# Meeting a Mixed-Charge Surface: An Antibody Fv on a DUF2188 Domain Protein

How does a binder grip a surface that is greasy in one place and charged in the next? The target is a DUF2188 domain-containing protein from Methylobacterium, and the binder is an antibody Fv, with a heavy chain (HC) and a light chain (LC).

Target: MWILQWGDSTNRAGGQWNHEEHESSEKALAAAKTKLQMGLFAHAIHSPAGVQWMTGDEITNAVEQDEAVPTP

Starting Fv: VH: QVQLQQSGPEDVKPGASVKISCKASGYETFTKLNKWNWVKQSPGKGLEWLAHIEYDGSATYNPSLKSRATLTVDKSSSTVYLELRSLTSEDSSVYYCARLRELNFIKRMDYWGQGTTVTVSS VL: DIVMTQTPSSLPVSLGDQASISCRSSQSLLDDYGDNALEWYLQKPGQSPKLLIYKASSRASGVPDRFSGSGSGTDFTLKISRVEAEDLGIYYCFQLLETPYTFGAGTKLELK

Backbone model:
């Protein structure tokens, strides 16, 4: 399962994240976009191997400007 | 990609007012999270932040403007306006608009208009 | 107001040199999230400023990796590892922690 780490402003300030499981990298990134549209925080996306696939900056850039997404 | 297109040059006399515009175009998913900024650059001098306005019309001004400025936004045309009143020769400058994006708790001022030259001459 | 002090005011270089520009703020630029609200811009003659670095060290899209930003709190540095002709112009640091947002006075990067 792909893991989206996310939170609200309290989570961002405190460095604590909620985890959300997704079947694919595409679904995880789409869920991150939804969090950003709600004014929430997207911290990172991890692959099933536990490797960080996308940072918060990479997520933000990919969602806003349709920038290149790293290969899963 | 966002593009910011500003209105053309203005030649005015002391004591007059000007109203300059900045139109945003291009792809934007999160328009409501942007703050639209105005920045002044005087000849031979650096950059001075003047003000910003949010999508809902809430504006914040640099006290240096001494209440001589008004920012407005037209949502239907994606255009922001800066009105400067009671102009003096000190207001002769290039005025830039710039987008401040605040997304994912990250602020950056990433896109700038081409600038509008205002010349105040007696 | 947060005062931004930028040094040097002029930096003569040869192409291929490493360049280093300093920016110091009168108060910490760390926000509540541990990020520095500090940006670097390049303004080439006749052009608008262009964002190079945000959050003190993050490169904006399309900015070459020869540009790097470092520092935290009150002391910040922009480095160019190998200066190219397209890098010439005036560099500004900028704080956006609190209004009024403020710029440094600029550093002119120019050929010897």
């Amino acid at each position: 399962m792909w893991i989206l780490q996310w939170g609200d402003s309290t989570n961002r300030a405190g460095g604590q994240w909620n985890h959300e499981e997704h079947e694919s990298s595409e679904k995880a990134l789409a869920a991150a976009k939804t969090k950003l549209q709600m004014g929430l925080f997207a911290h990172a996306i991890h692959s099933p191997a536990g490797v960080q696939w996308m940072t918060g900056d990479e997520i933000t850039n990919a969602v806003e400007q349709d920038e290149a997404v790293p290969t899963p | 990609q966002v593009q910011l297109q500003q209105s053309g040059p203005e030649d005015v006399k002391p004591g007059a007012s000007v109203k300059i515009s900045c139109k945003a175009s291009g792809y934007e998913t999160f328009t409501k999270l942007n703050k639209w900024n105005w920045v002044k650059q005087s000849p031979g001098k650096g950059l001075e932040w003047l003000a910003h306005i949010e999508y809902d019309g809430s504006a914040t001004y640099n006290p240096s403007l001494k209440s001589r400025a008004t920012l407005t936004v037209d949502k239907s045309s994606s255009t922001v306006y800066l009105e400067l009143r009671s102009l003096t020769s000190e207001d002769s400058s290039v005025y830039y608009c710039a987008r401040l994006r605040e997304l994912n708790f990250i602020k950056r001022m990433d896109y700038w208009g081409q600038g509008t030259t205002v010349t105040v001459s007696s | 107001d947060i005062v931004m002090t930028q040094t040097p005011s002029s930096l003569p270089v040869s192409l291929g040199d490493q360049a280093s520009i300093s920016c110091r703020s009168s108060q910490s630029l760390l926000d509540d999230y541990g990020d520095n609200a500090l940006e670097w811009y390049l303004q080439k003659p006749g052009q608008s400023p262009k964002l190079l670095i945000y959050k003190a060290s993050s490169r904006a899209s399309g900015v070459p990796d020869r540009f790097s930003g470092s520092g935290s709190g009150t002391d910040f540095t922009l480095k160019i590892s190998r200066v190219e002709a397209e890098d010439l112009g005036i560099y500004y640091c900028f704080q956006l922690l609190e209004t009024p947002y403020t710029f440094g006075a600029g550093t002119k990067l120019e050929l010897k």

Residues are numbered sequentially along each chain shown. Binder residues carry the label HC or LC; target residues are called target residues.

The target site sets a chemical problem. Target L36 and F41 offer greasy surface, while target D57, E64 and E67 are acidic and target R12 is basic. A binder has to bury the first kind and answer the charges of the second. In the starting design, HC L103 packs against target L36, HC R99 and R101 form salt bridges with target E64, and LC K55 pairs with target D57.

Both the structures and the rankings here are computed by a prediction model, not measured, so real binding may differ. Each round applies one or more mutations to the parent sequence, meaning the best-ranked design so far.

## Round 1: HC T29→I and HC F105→Y

T29 sits in CDR-H1 and F105 in CDR-H3. One mutation swaps a small polar side chain for a greasy one; the other adds a hydroxyl to an aromatic ring. Does the pair rank higher or lower than the starting design?

Prediction: it ranks higher, and becomes the parent sequence. HC T29 only brushes target K33 and Q37, whereas I29 packs against target Q37. At 105, F packs on target S9 and F41, and Y on target R12 and F41. The larger, greasier I29 plausibly helps, but the two changes arrive together and cannot be credited separately.

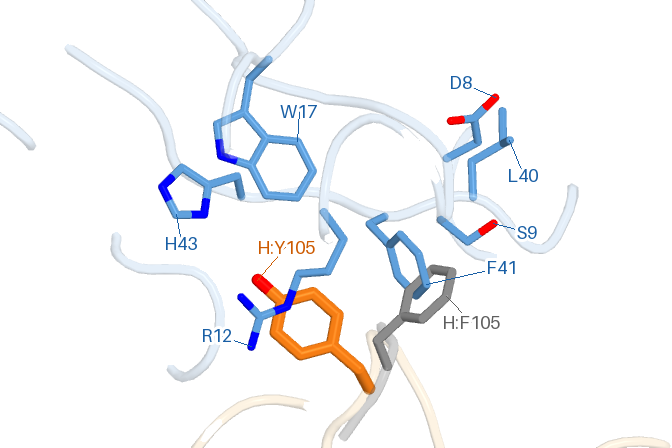
HC F105→Y among target residues including R12, W17 and F41, with the old side chain gray, the new one orange and target residues blue. Only one of the repeated predictions is pictured each time, with dashes for its possible hydrogen bonds; the text counts only contacts that most of the models share.

## Round 2: HC N104→Y

Next to that position in CDR-H3, a compact amide gives way to a large aromatic ring. What happens to the ranking?

Prediction: the variant ranks far lower, so the parent sequence stays. HC N104 packs on target L36, A42 and T60, and its side chain hydrogen-bonds to the backbone of target A42 and G56 and to target T60. With Y104, the model gives no placement worth trusting. A likely reason is that the ring is much bulkier than the amide and cannot replace its set of hydrogen bonds.

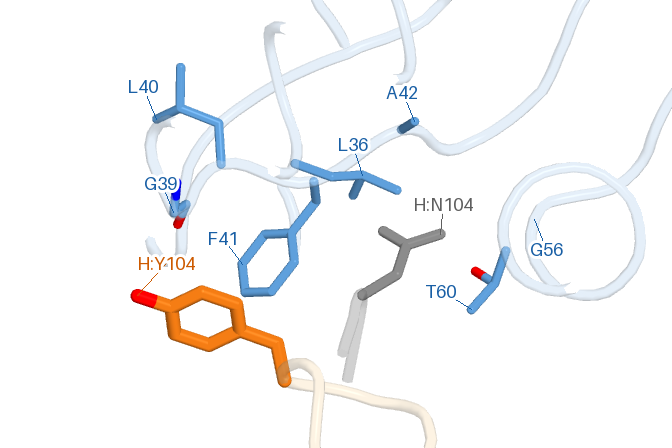
HC N104→Y laid onto the earlier design's pose, with target L36, A42, G56 and T60 among the residues drawn.

## Round 3: HC Y27→M and LC Y54→H

Two tyrosines change: one in CDR-H1 becomes a flexible, greasy methionine, and one in the light-chain framework becomes a smaller histidine. Is the double mutant predicted to bind more tightly or more weakly?

Prediction: much more weakly, and the parent sequence is kept. HC Y27 packs on target E67, while LC Y54 makes only slight contact with target D57 and N61. The model settles on no reliable pose for the variant, so its new contacts cannot be read. Losing an aromatic ring beside target E67 may matter, but this round alone cannot separate the two mutations.

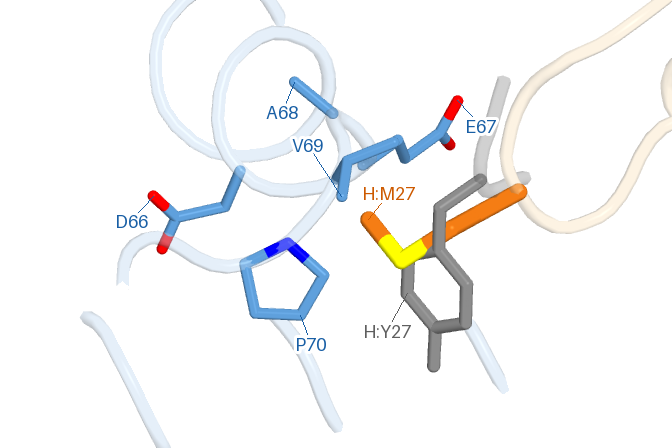
HC Y27→M laid onto the earlier design's pose, near target E67, A68 and V69.

## Round 4: HC I29→G, HC F30→Y, LC Y33→P and LC S61→N

Four positions change across CDR-H1, CDR-L1 and CDR-L2. The heavy chain loses one side chain altogether and gains a hydroxyl on its neighbor. Where does the combination land?

Prediction: it ranks lower, and the parent sequence is unchanged. I29 packs on target Q37; G29 has no lasting contact. F30 packs on target L36, Q37 and V63, but Y30 on target V63 and E67. LC position 33 still packs on target R12 as proline, and LC position 61 touches the target only lightly either way. The lost greasy contact in CDR-H1 is a reasonable suspect, though four mutations share the result.

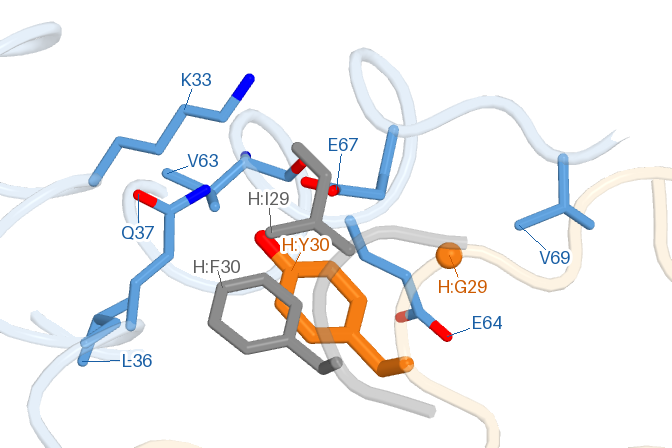
HC F30→Y and HC I29→G, with target L36, Q37, V63 and E67 among the residues drawn.

## Round 5: HC L103→T

In CDR-H3, a leucine becomes a threonine, which is smaller and carries a hydroxyl. How much does one such swap change the ranking?

Prediction: a great deal; the variant ranks far worse and the parent sequence remains. HC L103 packs on target L36, T60 and E64. For T103, no dependable pose emerges. Threonine offers less greasy surface to target L36, which probably contributes.

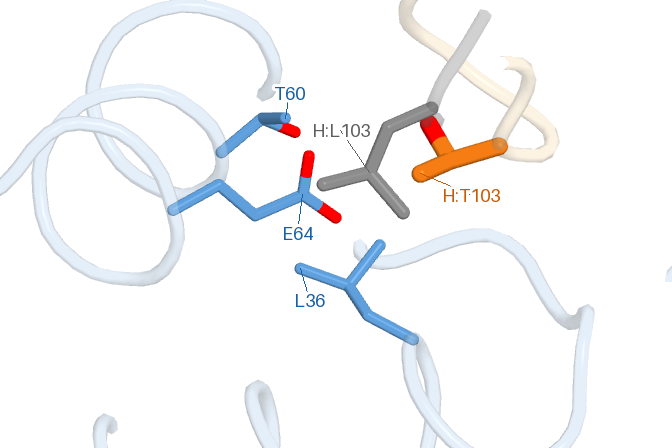
HC L103→T with target L36, T60 and E64.

## Round 6: HC Y27→W, HC I29→L, HC N104→K and LC Y33→F

Here two aromatic residues are exchanged for other aromatics, isoleucine for its isomer leucine, and the CDR-H3 asparagine for a long, positively charged lysine. Does the set rank better or worse?

Prediction: far worse, so the parent sequence carries on. Before the change, HC Y27 packs on target E67, I29 on target Q37 and LC Y33 on target R12, while HC N104 holds its hydrogen bonds to target A42, G56 and T60. Afterwards the model is unsure of the whole arrangement. K104 lacks the amide and is longer, a plausible source of trouble, but the round does not isolate it.

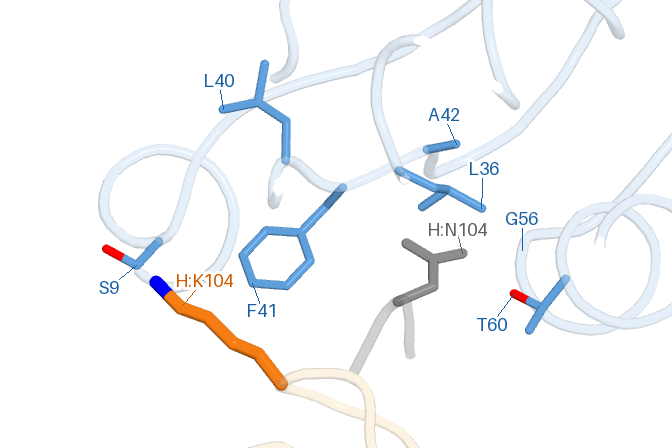
HC N104→K laid onto the earlier design's pose, with target L36, A42, G56 and T60 among the residues drawn.

## Round 7: HC D110→N

Near the end of CDR-H3, an aspartate becomes an asparagine: nearly the same size, without the negative charge. Is predicted affinity higher or lower?

Prediction: higher, and this variant becomes the parent sequence. D110 lies close to target E64, negative facing negative. N110 makes no steady contact of its own, so the likely benefit is removing that repulsion. Elsewhere, the backbones of HC I29 and F30 gain hydrogen bonds to target E67, and the backbone of HC N104 gains one to target R12, while HC Y105 no longer packs on target F41.

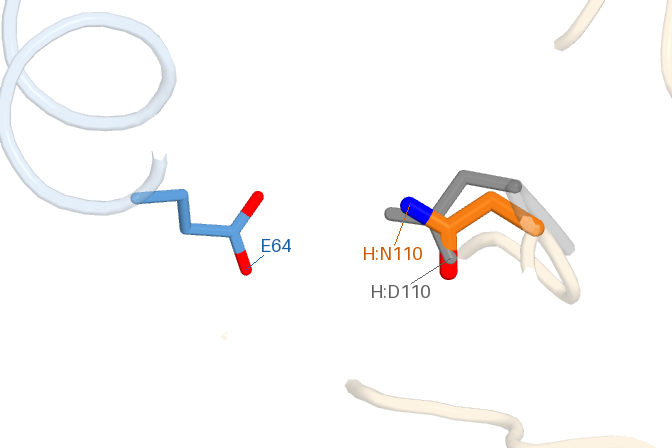
HC D110→N beside target E64.

## Round 8: LC Y54→F

The framework tyrosine of the light chain loses only its hydroxyl. Does so small a change register?

Prediction: yes, the variant ranks lower and the parent sequence stays. Y54 merely grazes target N61, whereas F54 packs on target D57 and N61. The whole pose shifts, too: HC R99 gains a salt bridge with target E64, but HC I29 loses its packing on target Q37 and E67 and its backbone hydrogen bond to target E67. The local contacts do not explain the drop; the loss at CDR-H1 may.

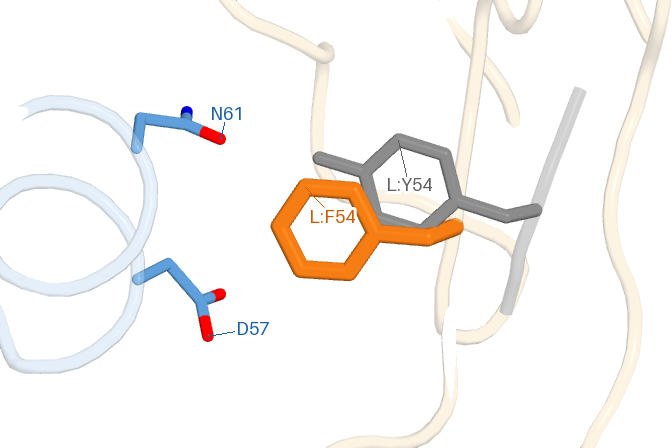
LC Y54→F with target D57 and N61.

## Round 9: HC E28→P and LC Y33→R

A negative charge leaves CDR-H1, and a positive one enters CDR-L1 in place of an aromatic ring. Which way does the ranking move?

Prediction: hardly at all; the pair ranks about level, and the parent sequence is retained. HC E28 sits near target E67, like charge by like charge, and P28 only skims it. LC R33 still packs on target R12, as Y33 does, but now brings a matching positive charge close. Relief at one site may offset repulsion at the other, though the round cannot show this. Contacts also reshuffle in CDR-H3, including a new salt bridge from HC R99 to target E64.

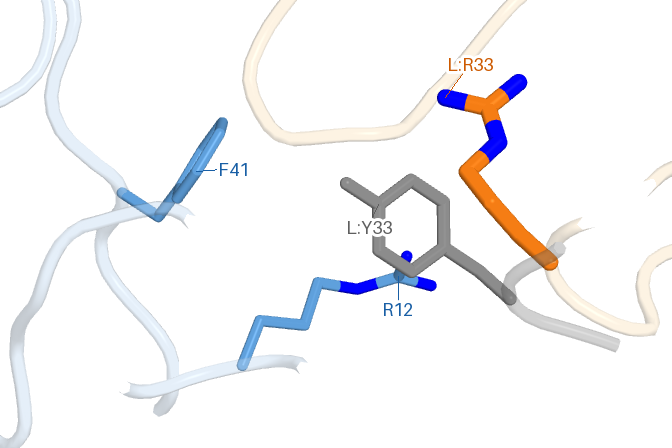
LC Y33→R with target R12 and F41.

## Round 10: HC L103→H and HC R108→T

Both mutations fall in CDR-H3: a greasy leucine becomes a polar ring, and a long, positive arginine becomes a short, neutral threonine. What does the model expect?

Prediction: it ranks the variant far lower, leaving the parent sequence in place. H103 keeps packing on target L36 and E64 and adds a hydrogen bond to target E64, but gives up target T60. R108 has a hydrogen bond to target N61 and a salt bridge with target E64; T108 holds neither. Losing a positive charge opposite an acid is a sensible partial reason, yet the pose also shifts and the two changes remain tangled.

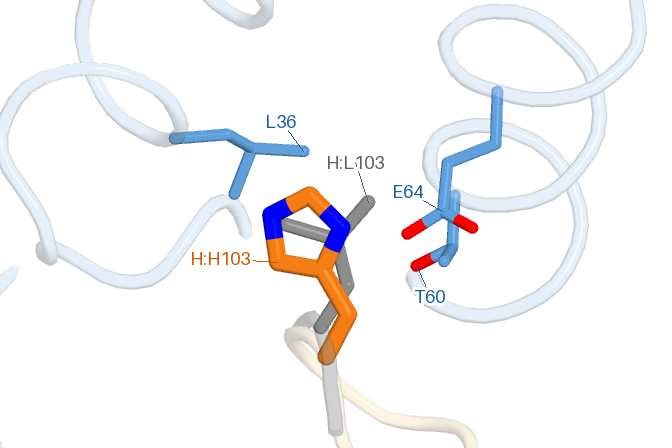
HC L103→H with target L36, T60 and E64.

## Round 11: HC G26→P, HC A59→T, HC Y105→N and LC L96→N

These four mutations are spread over CDR-H1, CDR-H2, CDR-H3 and CDR-L3. At 105, a large aromatic residue becomes a small amide. Does the combination rank higher or lower?

Prediction: higher, and it is now the parent sequence. HC positions 26 and 59 and LC position 96 have no steady target contact before or after. Y105 packs on target R12, W17, H43 and G56 and hydrogen-bonds to target H43; N105 packs on and hydrogen-bonds to target R12 alone. HC R99 gains a salt bridge with target E64, and LC Y54 a hydrogen bond to target D57. Those polar gains may help, but no single mutation can claim the improvement.

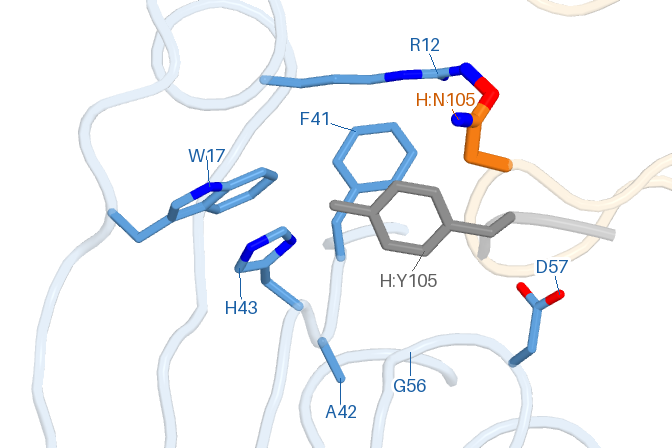
HC Y105→N with target R12, W17, H43 and G56 among the residues drawn.

## Round 12: HC I29→R, HC T31→H, HC R101→Y and HC N104→V

Two CDR-H1 and two CDR-H3 positions change together, with one positive charge added and another removed. How does this redistribution fare?

Prediction: very poorly; it ranks far lower and the parent sequence holds. I29 packs on target Q37 and E67, R101 forms salt bridges with target E64 and E67, and N104 keeps its hydrogen-bond network. T31 barely reaches target E67. No trustworthy pose replaces these. V104 cannot form the amide's side-chain hydrogen bonds, and Y101 lacks arginine's charge; either could contribute.

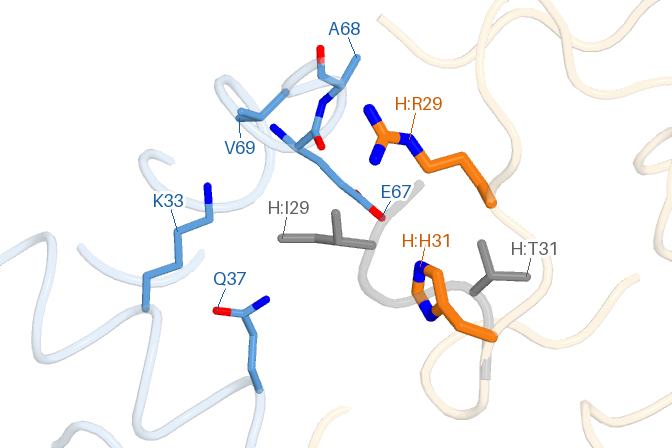
HC I29→R and HC T31→H laid onto the earlier design's pose, near target K33, Q37 and E67.

## Round 13: HC Y27→V and HC L103→V

An aromatic residue in CDR-H1 and a leucine in CDR-H3 both become valine, greasy but smaller than either. Is that enough?

Prediction: no, the variant is predicted to bind far more weakly, and the parent sequence stands. V103 still packs on target L36 and T60 but loses target E64. Y27, already in light contact with target E67, A68 and V69, leaves no steady contact as valine. The HC R99 salt bridge with target E64 disappears as well. Reduced size at both positions fits the result without dividing the blame.

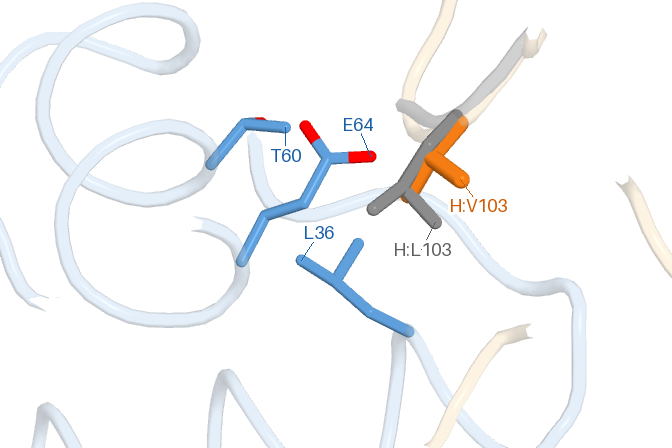
HC L103→V with target L36, T60 and E64.

## Round 14: LC Y54→H

The framework tyrosine changes to histidine, this time alone. Where does it rank?

Prediction: about the same, so the parent sequence is not replaced. Y54 packs on and hydrogen-bonds to target D57, while H54 only touches it. LC S61 gains a hydrogen bond to target Q65, which may compensate. The result also casts more suspicion on HC Y27→M in round 3, although the parent sequence was different then.

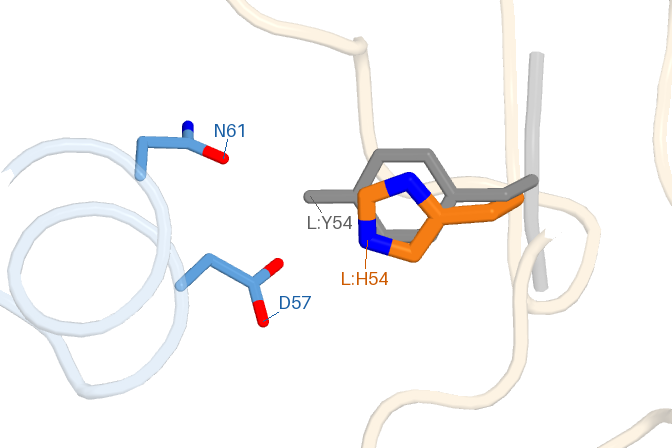
LC Y54→H with target D57 and N61.

## Round 15: HC R99→M

At the start of CDR-H3, a long, positive side chain becomes a long, neutral one. How much does the charge count?

Prediction: heavily, it seems; the variant ranks far worse and the parent sequence is kept. R99 forms a salt bridge with target E64, and M99 finds no steady partner. HC N110 picks up a hydrogen bond to target E64, but HC I29 stops packing on target Q37. Loss of the opposite charge is the simplest explanation.

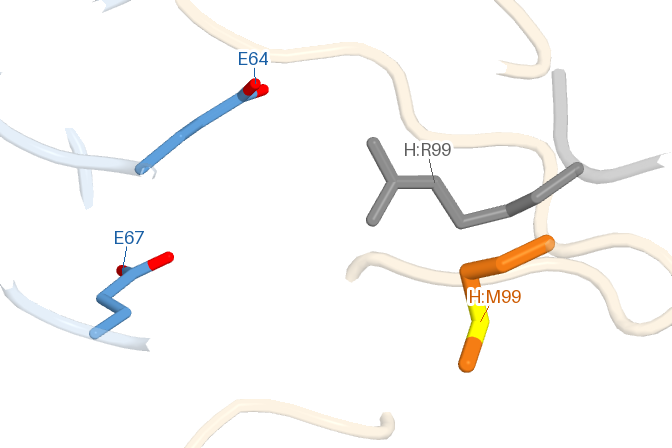
HC R99→M with target E64 and E67.

## Round 16: HC N104→S and LC Y33→D

The CDR-H3 asparagine shrinks to serine, and the CDR-L1 tyrosine becomes a negatively charged aspartate. Better or worse?

Prediction: far worse, with the parent sequence unchanged. N104's packing and hydrogen bonds, and Y33's packing on target R12, give way to a pose the model cannot fix with confidence. Serine is polar but shorter than asparagine, so it may not span the same contacts; the light-chain change could also play a part.

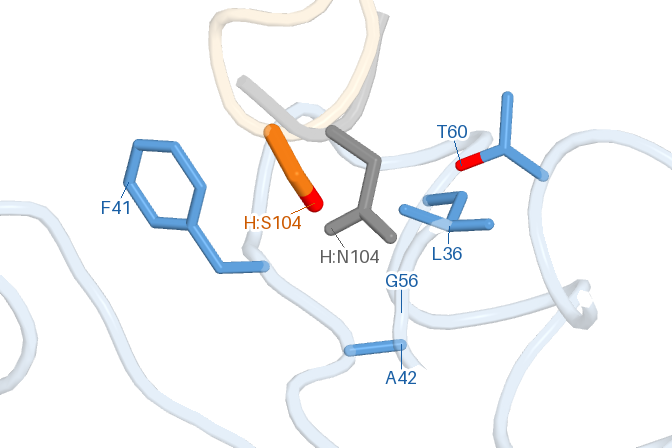
HC N104→S with target L36, A42, G56 and T60 among the residues drawn.

## The best-ranked design

The round 11 variant finishes as the overall best, ranking far higher than the starting design. It carries HC G26→P, T29→I, A59→T, F105→N and D110→N, with LC L96→N.

Final Fv: VH: QVQLQQSGPEDVKPGASVKISCKASPYEIFTKLNKWNWVKQSPGKGLEWLAHIEYDGSTTYNPSLKSRATLTVDKSSSTVYLELRSLTSEDSSVYYCARLRELNNIKRMNYWGQGTTVTVSS VL: DIVMTQTPSSLPVSLGDQASISCRSSQSLLDDYGDNALEWYLQKPGQSPKLLIYKASSRASGVPDRFSGSGSGTDFTLKISRVEAEDLGIYYCFQNLETPYTFGAGTKLELK

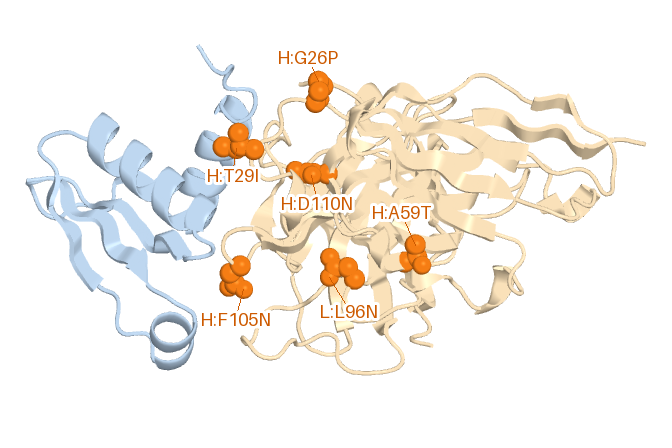
The whole final complex, with the target pale blue, the binder pale orange and the side chains that differ from the start shown as orange spheres.

## What this target wants from a binder

The predictions favor a CDR-H3 that combines one greasy contact, one compact amide and several positive charges. HC 103 favors leucine: threonine alone ranks far worse, and histidine and valine do so in combinations. HC 104 favors asparagine, whose side chain reaches the backbone of target A42 and G56. Tyrosine fails there alone, while lysine, valine and serine appear only in combinations that rank far lower.

Around target E64, the predictions favor positive or neutral side chains. HC R99 has the clearest support, and removing the negative charge at HC 110 helps on its own. HC R101 and R108 also pair with target E64, but they change only alongside other mutations, so their individual worth is less certain.

In CDR-H1, a greasy residue at HC 29 and an aromatic one at HC 27 look favorable, with the evidence mostly from combinations. HC 105 is more permissive, since both tyrosine and asparagine occur in improved designs. On the light chain, position 54 tolerates histidine better than phenylalanine, though in different parent sequences, and K55 offers a positive charge to target D57 that no round tests.

The things to avoid, as far as the predictions go, are negative charge beside target E64, loss of the arginine at HC 99, and any trade of HC L103 or N104 for a side chain of different size or polarity.